Reshaping a nanobody against a DUF1214 domain-containing protein

The target, a DUF1214 domain-containing protein from Flavobacterium psychroterrae: MDPKSEYVISGKKLDAKYWSITAYDENGFLIKNPINKYSYNLEDVKYEADSISYKINLSGVEKKENWLPINDVKKATLIIRLYLPSEKVRDNLTVETLPTIQKVK

The starting nanobody, numbered sequentially along its chain: QVQLQESGGGLVQPGGSLRLSCAASGSIGEDYYIGWYRQTPGNQRELVATILNPPLLIYADSLKGRFTISRENAENTVYLQMNSLKPEDTAIYYCKYSEVGRSGGEINYWGQGTQVTVSS

Predicted structure:
Amino acid sequence: MDPKSEYVISGKKLDAKYWSITAYDENGFLIKNPINKYSYNLEDVKYEADSISYKINLSGVEKKENWLPINDVKKATLIIRLYLPSEKVRDNLTVETLPTIQKVK
Amino acid sequence: QVQLQESGGGLVQPGGSLRLSCAASGSIGEDYYIGWYRQTPGNQRELVATILNPPLLIYADSLKGRFTISRENAENTVYLQMNSLKPEDTAIYYCKYSEVGRSGGEINYWGQGTQVTVSS
């Protein structure tokens, strides 16, 4: 991902004991930033009005909610980790149940 | 129709490494996942790792960083590098291709599976 661009991760709550989304730089390190925010998980992401959907803002510019900074890197890689996913999640991981990424700028 | 061809399984000693590959061919969509699941006797299949196109990497946390999923550029071949293998990794490993169908339903294809056995 280009750090001067902005992206939105759109997803729905996964039926798992725990999940997280973390961004890494081109060398596999966490992306240093002024708010020390490196990931979002099921406990700290703010959900939409449906209490199921979320949007995470990947940007070098601060955002009001669910901001995940990516400034000062050449490329960013997103990794999702699932702990004890349910049977539905284990067998039915599709584009409808997994997050997607859209470039917005 | 999408066809999946798996390879790279086999017998390995604890602490060893294997590299599985899954080549997808046929009517490949634009937004799809290719990844790996595994199944032990008496248990349901569990996610190991999958990769979205455009790229987003997803791992089951139980792997503890020992496995890495990757994709060759310009090809629909996905690799699973398995390091520091343990007897509990013994399973049939299946490649799965997933995309959203025309009517918004899921389209899924499974490989036939490849056996990985970790034993001394």

All structures and binding effects here are computed predictions, and none has been measured.

1. Q: How does Ile58Thr rate as a change to the nanobody's binding? A: Harmful, most likely. In the parent sequence, Ile58 of CDR2 rests against the target's Ile80, Leu82 and Leu98. The variant has no reliable modelled pose, but a plausible reason is that threonine brings a hydroxyl to an oily patch.

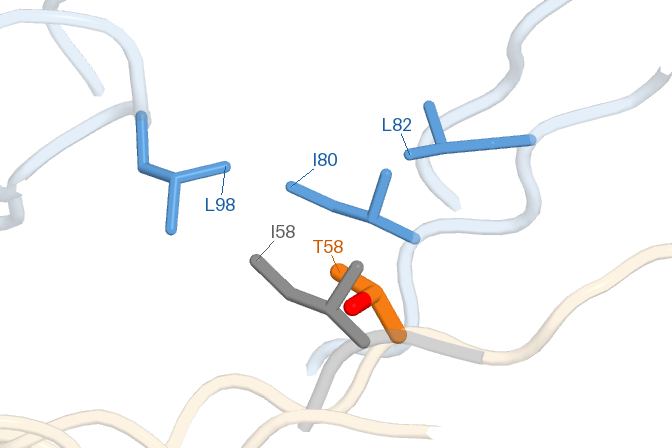
Ile58Thr overlaid on the parent pose, with the old side chain gray, the new one orange and target Ile80, Leu82 and Leu98 blue. Dashes in these pictures mark polar contacts in a single prediction; the description keeps to bonds found in a majority of the models.

2. Q: Would Leu56Val, Ile58Trp and Ser98Leu disrupt binding? A: Yes, predicted binding suffers, and no convincing pose emerges. The parent's Leu56, in CDR2, meets target Leu78, Ile80 and Pro99, while Ser98 in CDR3 only grazes target Leu93 and Thr94. Tryptophan may be too bulky at 58, though the replacements cannot be judged separately.

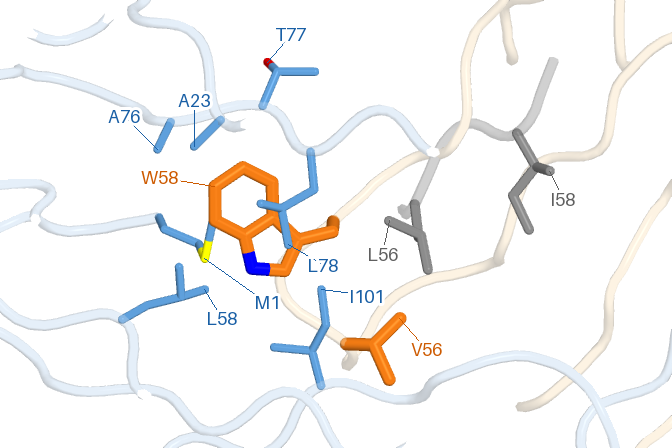
Ile58Trp and Leu56Val overlaid on the parent pose, near target Ala76, Thr77, Leu78 and Ile101.

3. Q: Is Tyr33Phe an upgrade over the parent sequence? A: No, it's a predicted downgrade. Tyr33 in CDR1 leans on target Leu98 and hydrogen-bonds to the backbone of Pro99. Phenylalanine keeps the large ring without the hydroxyl, but its placement is too uncertain to show whether that bond is what matters.

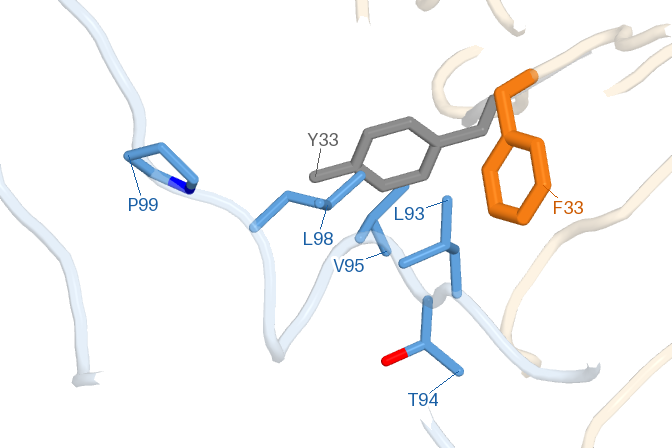
Tyr33Phe beside target Val95, Leu98 and Pro99.

4. Q: How do Asp31Asn, Leu56Gln and Gly105Ser rate for binding? A: Probably harmful, with no dependable pose. Asp31 in CDR1 and Gly105 in CDR3 have no lasting target contacts in the parent. Suspicion therefore falls on glutamine, whose polar amide may suit target Leu78, Ile80 and Pro99 less well than leucine does.

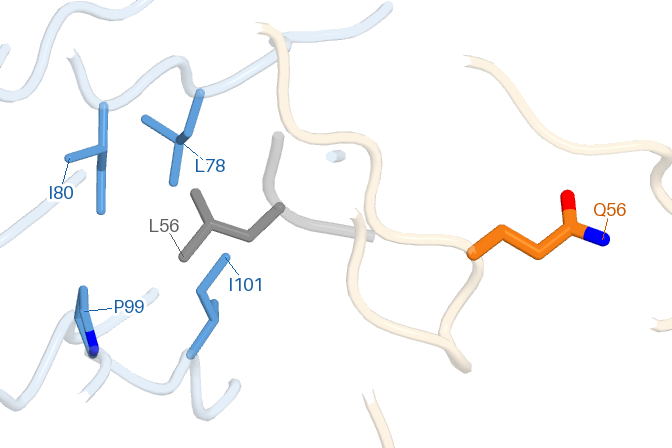
Leu56Gln overlaid on the parent pose, with target Leu78, Ile80 and Pro99.

5. Q: Would Tyr59Lys disrupt binding? A: Yes, it is expected to. Tyr59 in CDR2 covers target Ile79, and its backbone pairs with Ile80 and Leu82. The variant cannot be placed with confidence; flexible, charged lysine is presumably a poor substitute for a ring lying on a hydrophobic strand.

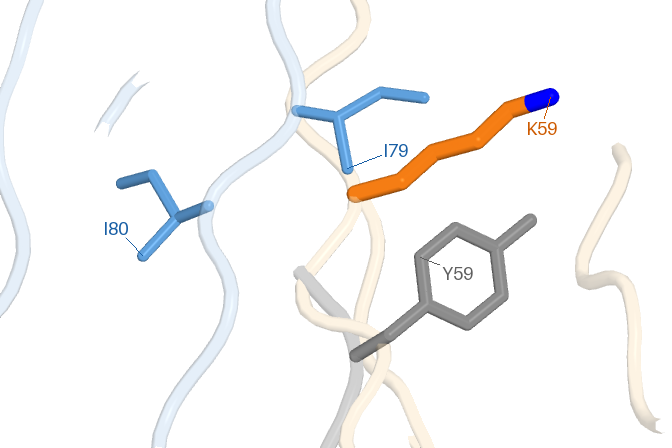
Tyr59Lys overlaid on the parent pose, with target Ile79 and Ile80.

6. Q: Are Tyr33Gln, Leu56Trp and Tyr59Val together an upgrade? A: No, they are a computed downgrade, again without a trustworthy pose. The nanobody loses the rings that meet target Leu98 and Ile79, and gains a much larger side chain where leucine meets Leu78 and Ile80. Any of these could be responsible.

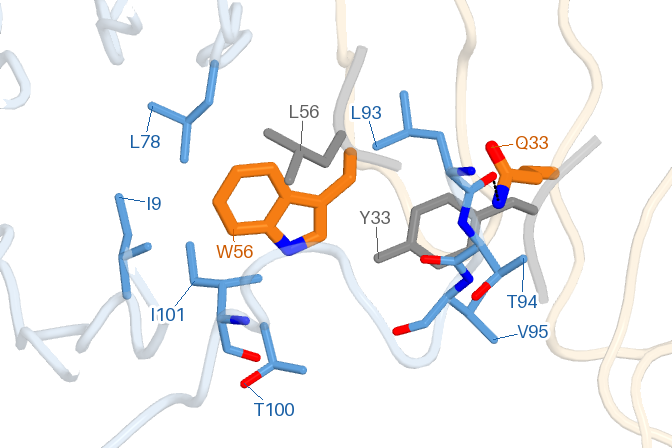
Leu56Trp and Tyr33Gln with target Leu78, Leu93, Val95 and Ile101.

7. Q: How does Leu57Ile rate for binding? A: Beneficial, most likely, and it joins the parent sequence. This CDR2 residue keeps its backbone hydrogen bonds to target Leu78 and Ile80, while its side chain shifts from Ile79 to Thr77. Beta-branched isoleucine favors strand geometry, which may help here, though the contacts alone do not explain the gain.

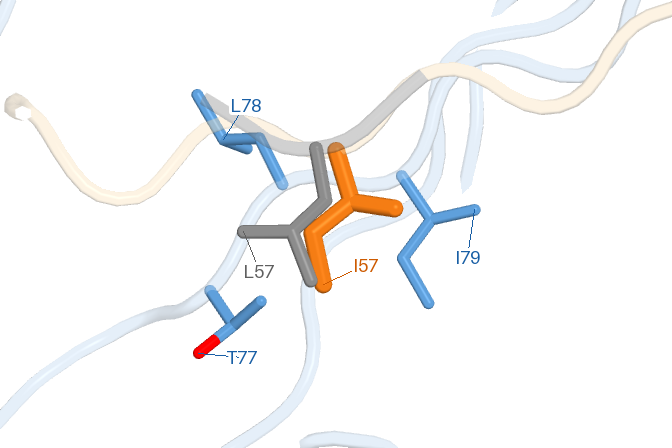
Leu57Ile alongside target Thr77, Leu78 and Ile79.

8. Q: Would Pro55Val disrupt binding? A: No, predicted binding looks about the same, so the parent stays. Either residue at this CDR2 position bonds to target Leu78 backbone to backbone, and valine also touches Met1. Elsewhere, the nanobody's Tyr33 and Ile58 pick up contacts with target Pro99, while its Gln44 loses a hydrogen bond to Arg90.

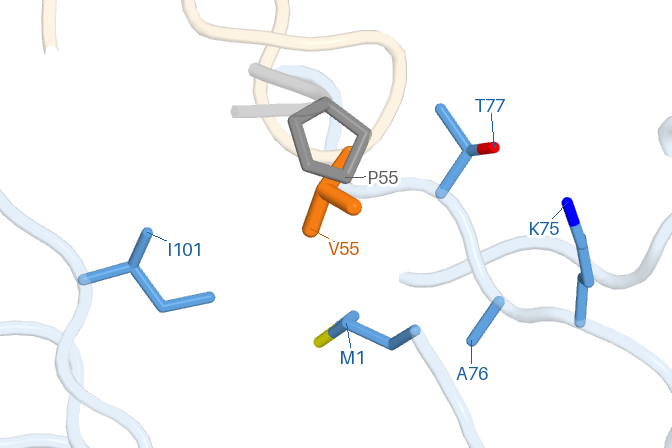
Pro55Val near target Met1, Ala76 and Thr77.

9. Q: Is Leu56Ile an upgrade over the parent sequence? A: Yes, a predicted upgrade, and it is carried forward. Isoleucine retains target Leu78 and Ile80 and trades Pro99 for Ile101. The nanobody's Tyr33 and Glu106 also gain contacts with target Val95. A side chain of the same size and oiliness, differently branched, seems to seat the interface better.

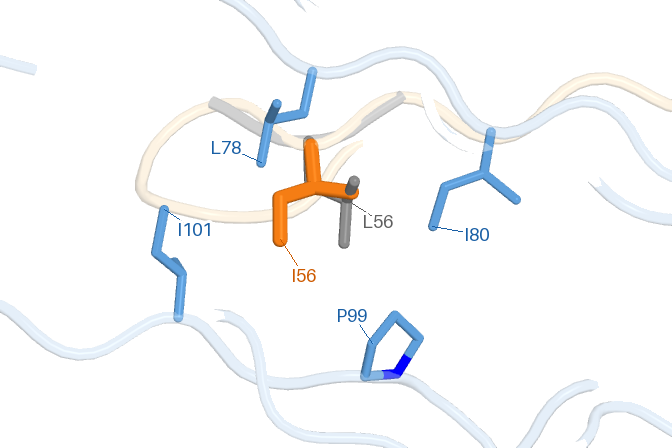
Leu56Ile among target Leu78, Ile80, Pro99 and Ile101.

10. Q: How do Tyr32Asn, Ile58Thr and Ser98Asn rate for binding? A: Very harmful, most likely, and no credible pose is found. The parent's Tyr32 (CDR1) and Ser98 make no consistent target contact, whereas Ile58 nestles against target Ile80, Leu82, Leu93 and Leu98. Having already fared badly alone, polar Thr58 is the leading suspect.

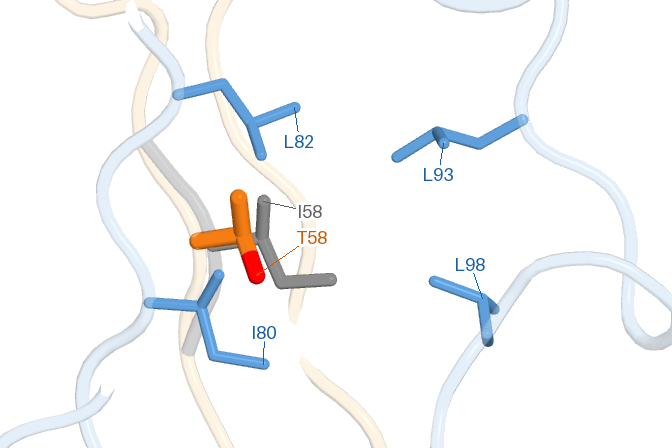
Ile58Thr overlaid on the parent pose, with target Ile80, Leu82, Leu93 and Leu98.

11. Q: Would Pro54Gln disrupt binding? A: Yes, severely, according to the prediction. Pro54 in CDR2 only brushes target Ile101, glutamine finds no stable partner, and the nanobody's Ile58 loses touch with target Leu93. Such modest changes hardly explain the drop. Proline's rigid ring may be holding the loop in shape.

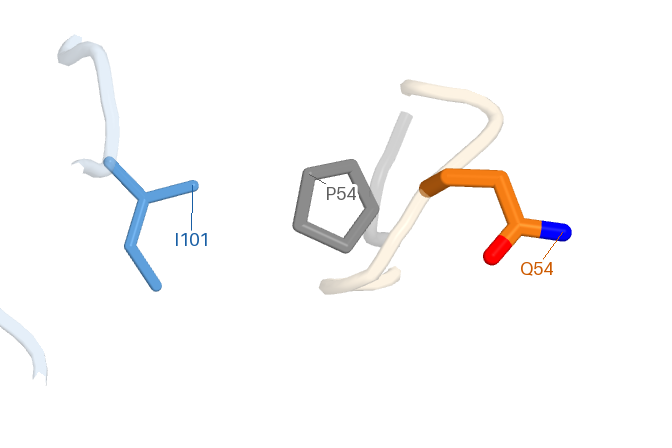
Pro54Gln near target Ile101.

12. Q: Are Tyr33Val, Pro55Gly and Ser98Asn together an upgrade? A: Yes, a predicted upgrade, and all three enter the parent sequence. Val33 gives up tyrosine's hydrogen bond to the target's Val95 backbone but sits against Thr94 and Leu98. Gly55 preserves the backbone bond to target Leu78, and Asn98's amide reaches the Leu93 backbone, where serine had no steady partner. In the framework, Tyr37 and Gln44 gain hydrogen bonds to target Arg90 and Glu87 respectively, while Glu46 and Leu47 let go of Arg90. The credit belongs to the combination.

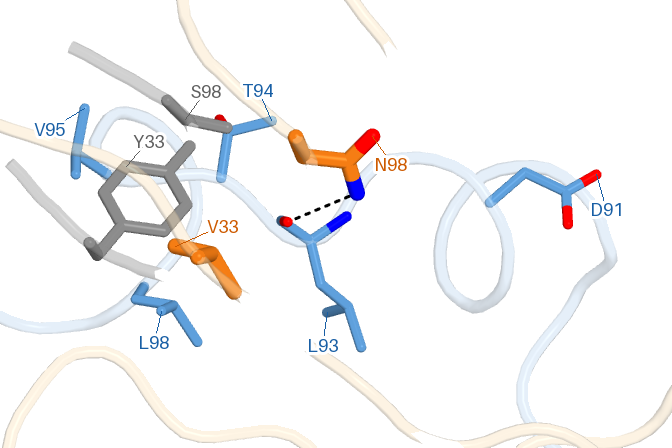
Tyr33Val and Ser98Asn with target Leu93, Thr94, Val95 and Leu98.

13. Q: How do Ile57Leu, Ile58Val and Glu106Val rate for binding? A: Probably beneficial, and the set is kept. The restored Leu57 spans target Thr77 and Ile79 with its backbone bonds intact. Val58 holds Ile80 and Leu82 but no longer reaches Leu93 or Leu98. In CDR3, Val106 keeps target Thr94 and drops Asn92, while the nanobody's Val33 and Val100 gain Val95. Removing a negative charge near target Glu96 may help, although no replacement is isolated. Valine is shaped like threonine, so its acceptance at 58 suggests polarity was the earlier problem.

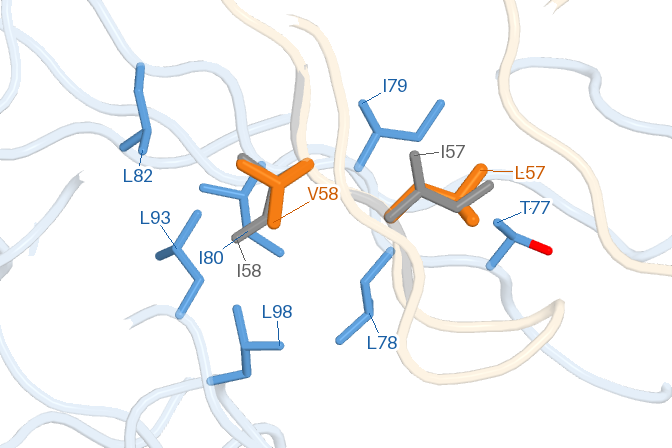
Ile57Leu and Ile58Val with target Thr77, Ile79, Ile80 and Leu82.

14. Q: Would Leu57Ser disrupt binding? A: No, modelled binding is essentially undisturbed, and the parent keeps leucine. Serine loses the side-chain contacts with target Thr77 and Ile79 but maintains the backbone bonds to Leu78 and Ile80, while contacts elsewhere come and go. The backbone appears to do most of this position's work.

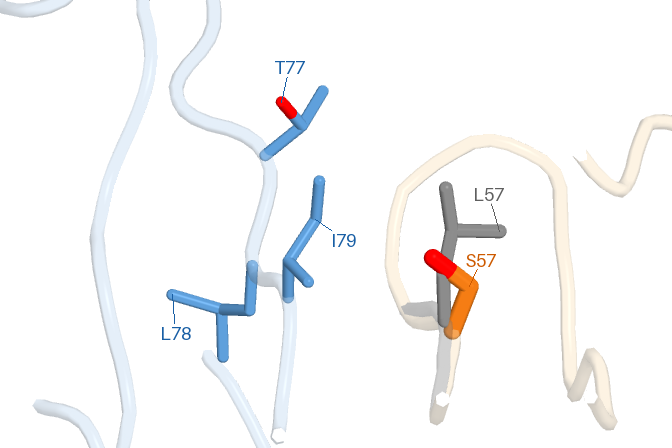
Leu57Ser alongside target Thr77, Leu78 and Ile79.

15. Q: Are Ile56His, Leu57Ile and Val100Ile together an upgrade? A: No, they are a steep predicted downgrade, leaving the pose unresolved. In the parent, Ile56 now only skims target Leu78, Ile80, Pro99 and Thr100, and Val100 in CDR3 touches Val95 and Glu96. Since Ile57 has worked before, histidine's polar ring or the extra bulk at 100 is the likelier cause.

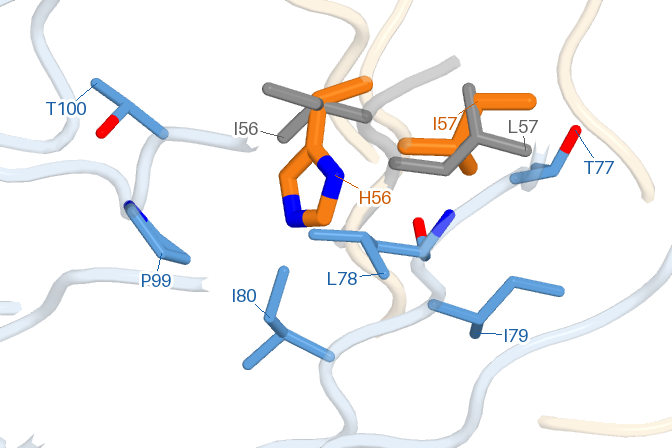
Ile56His and Leu57Ile overlaid on the parent pose, with target Thr77, Leu78, Ile80 and Pro99.

16. Q: How do Gly55Ser, Ile56Arg and Leu57Tyr rate for binding? A: Very harmful, most likely, with no well-defined pose. All three alter the CDR2 stretch that pairs with target Leu78 and Ile80. Charged arginine beside those hydrophobic residues looks the poorest match, though serine and tyrosine may contribute.

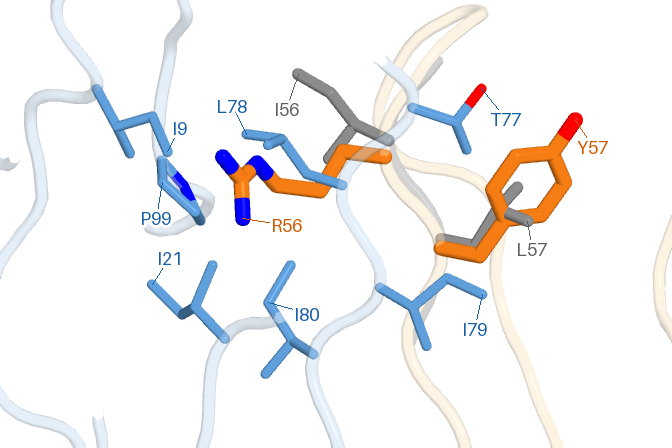
Leu57Tyr and Ile56Arg overlaid on the parent pose, with target Thr77, Leu78, Ile79 and Ile80.

17. Q: Would Pro54Gln, Ile56Gln and Leu57Phe disrupt binding? A: Yes, predicted binding weakens, so the parent stands. Phe57 reproduces leucine's contacts, Gln56 leans on target Leu78, and Gln54 grazes Thr100 where proline grazed Thr77. Farther off, the nanobody's Val33, Thr50 and Leu52 lose target Leu98, Leu93 and Val95 respectively, despite gains at Val58 and Ser62. Both glutamines also appear in earlier losing variants, making them likelier culprits than phenylalanine.

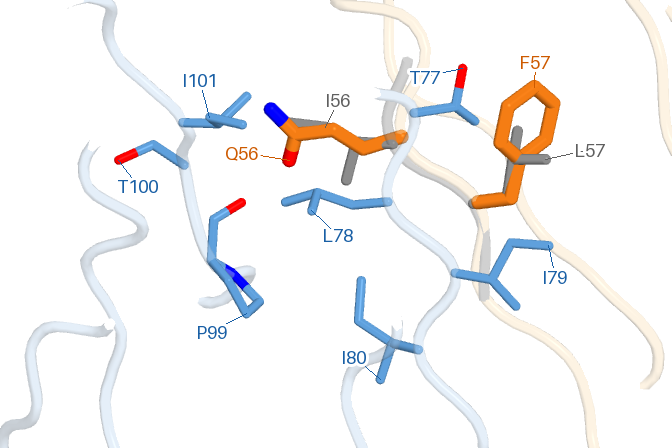
Leu57Phe and Ile56Gln with target Thr77, Leu78, Ile79 and Ile80.

The best design is variant 13, which carries Tyr33Val, Pro55Gly, Leu56Ile, Ile58Val, Ser98Asn and Glu106Val. It has a confidently modelled interface and is predicted to bind far better than the starting nanobody.

Its sequence: QVQLQESGGGLVQPGGSLRLSCAASGSIGEDYVIGWYRQTPGNQRELVATILNPGILVYADSLKGRFTISRENAENTVYLQMNSLKPEDTAIYYCKYNEVGRSGGVINYWGQGTQVTVSS

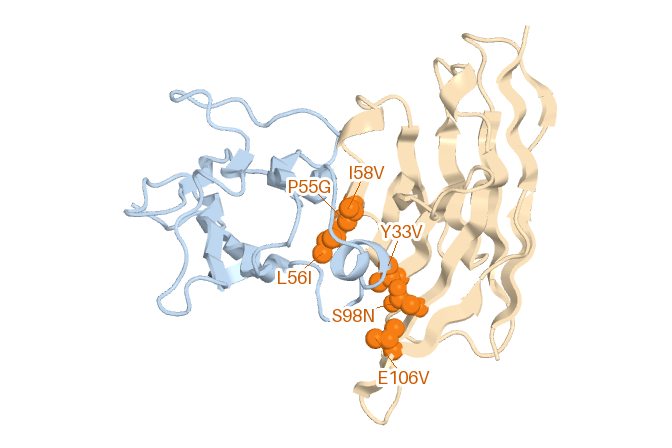
The final complex, with the target pale blue, the nanobody pale orange and side chains that differ from the start as orange spheres.

What does this target want? The predictions favor a CDR2 that pairs with its strand, with nanobody positions 55, 57, 59 and 61 bonding to the backbone of target Leu78, Ile80 and Leu82. Position 57 tolerates leucine, isoleucine or serine. Its neighbors look choosier: isoleucine at 56, valine or isoleucine at 58, and tyrosine at 59 over target Ile79. Proline is favored at 54 despite its scant contact.

Along the target's loop from Leu93 to Leu98, the favored design offers compact hydrophobic residues, including Val33, Leu47, Leu52, Val100 and Val106, with Asn98 bonding to the target backbone. Polar partners address the target's helix: Tyr37, Gln44 and Arg45 at Arg90, Gln44 also at Glu87, and Lys96 at Asp91. Several of these were never varied or changed only in groups, so their individual worth is uncertain.

The predictions argue against glutamine at nanobody position 54, phenylalanine at 33, threonine at 58 and lysine at 59. Less directly, they disfavor polar or charged residues at 56 and tryptophan at 56 or 58.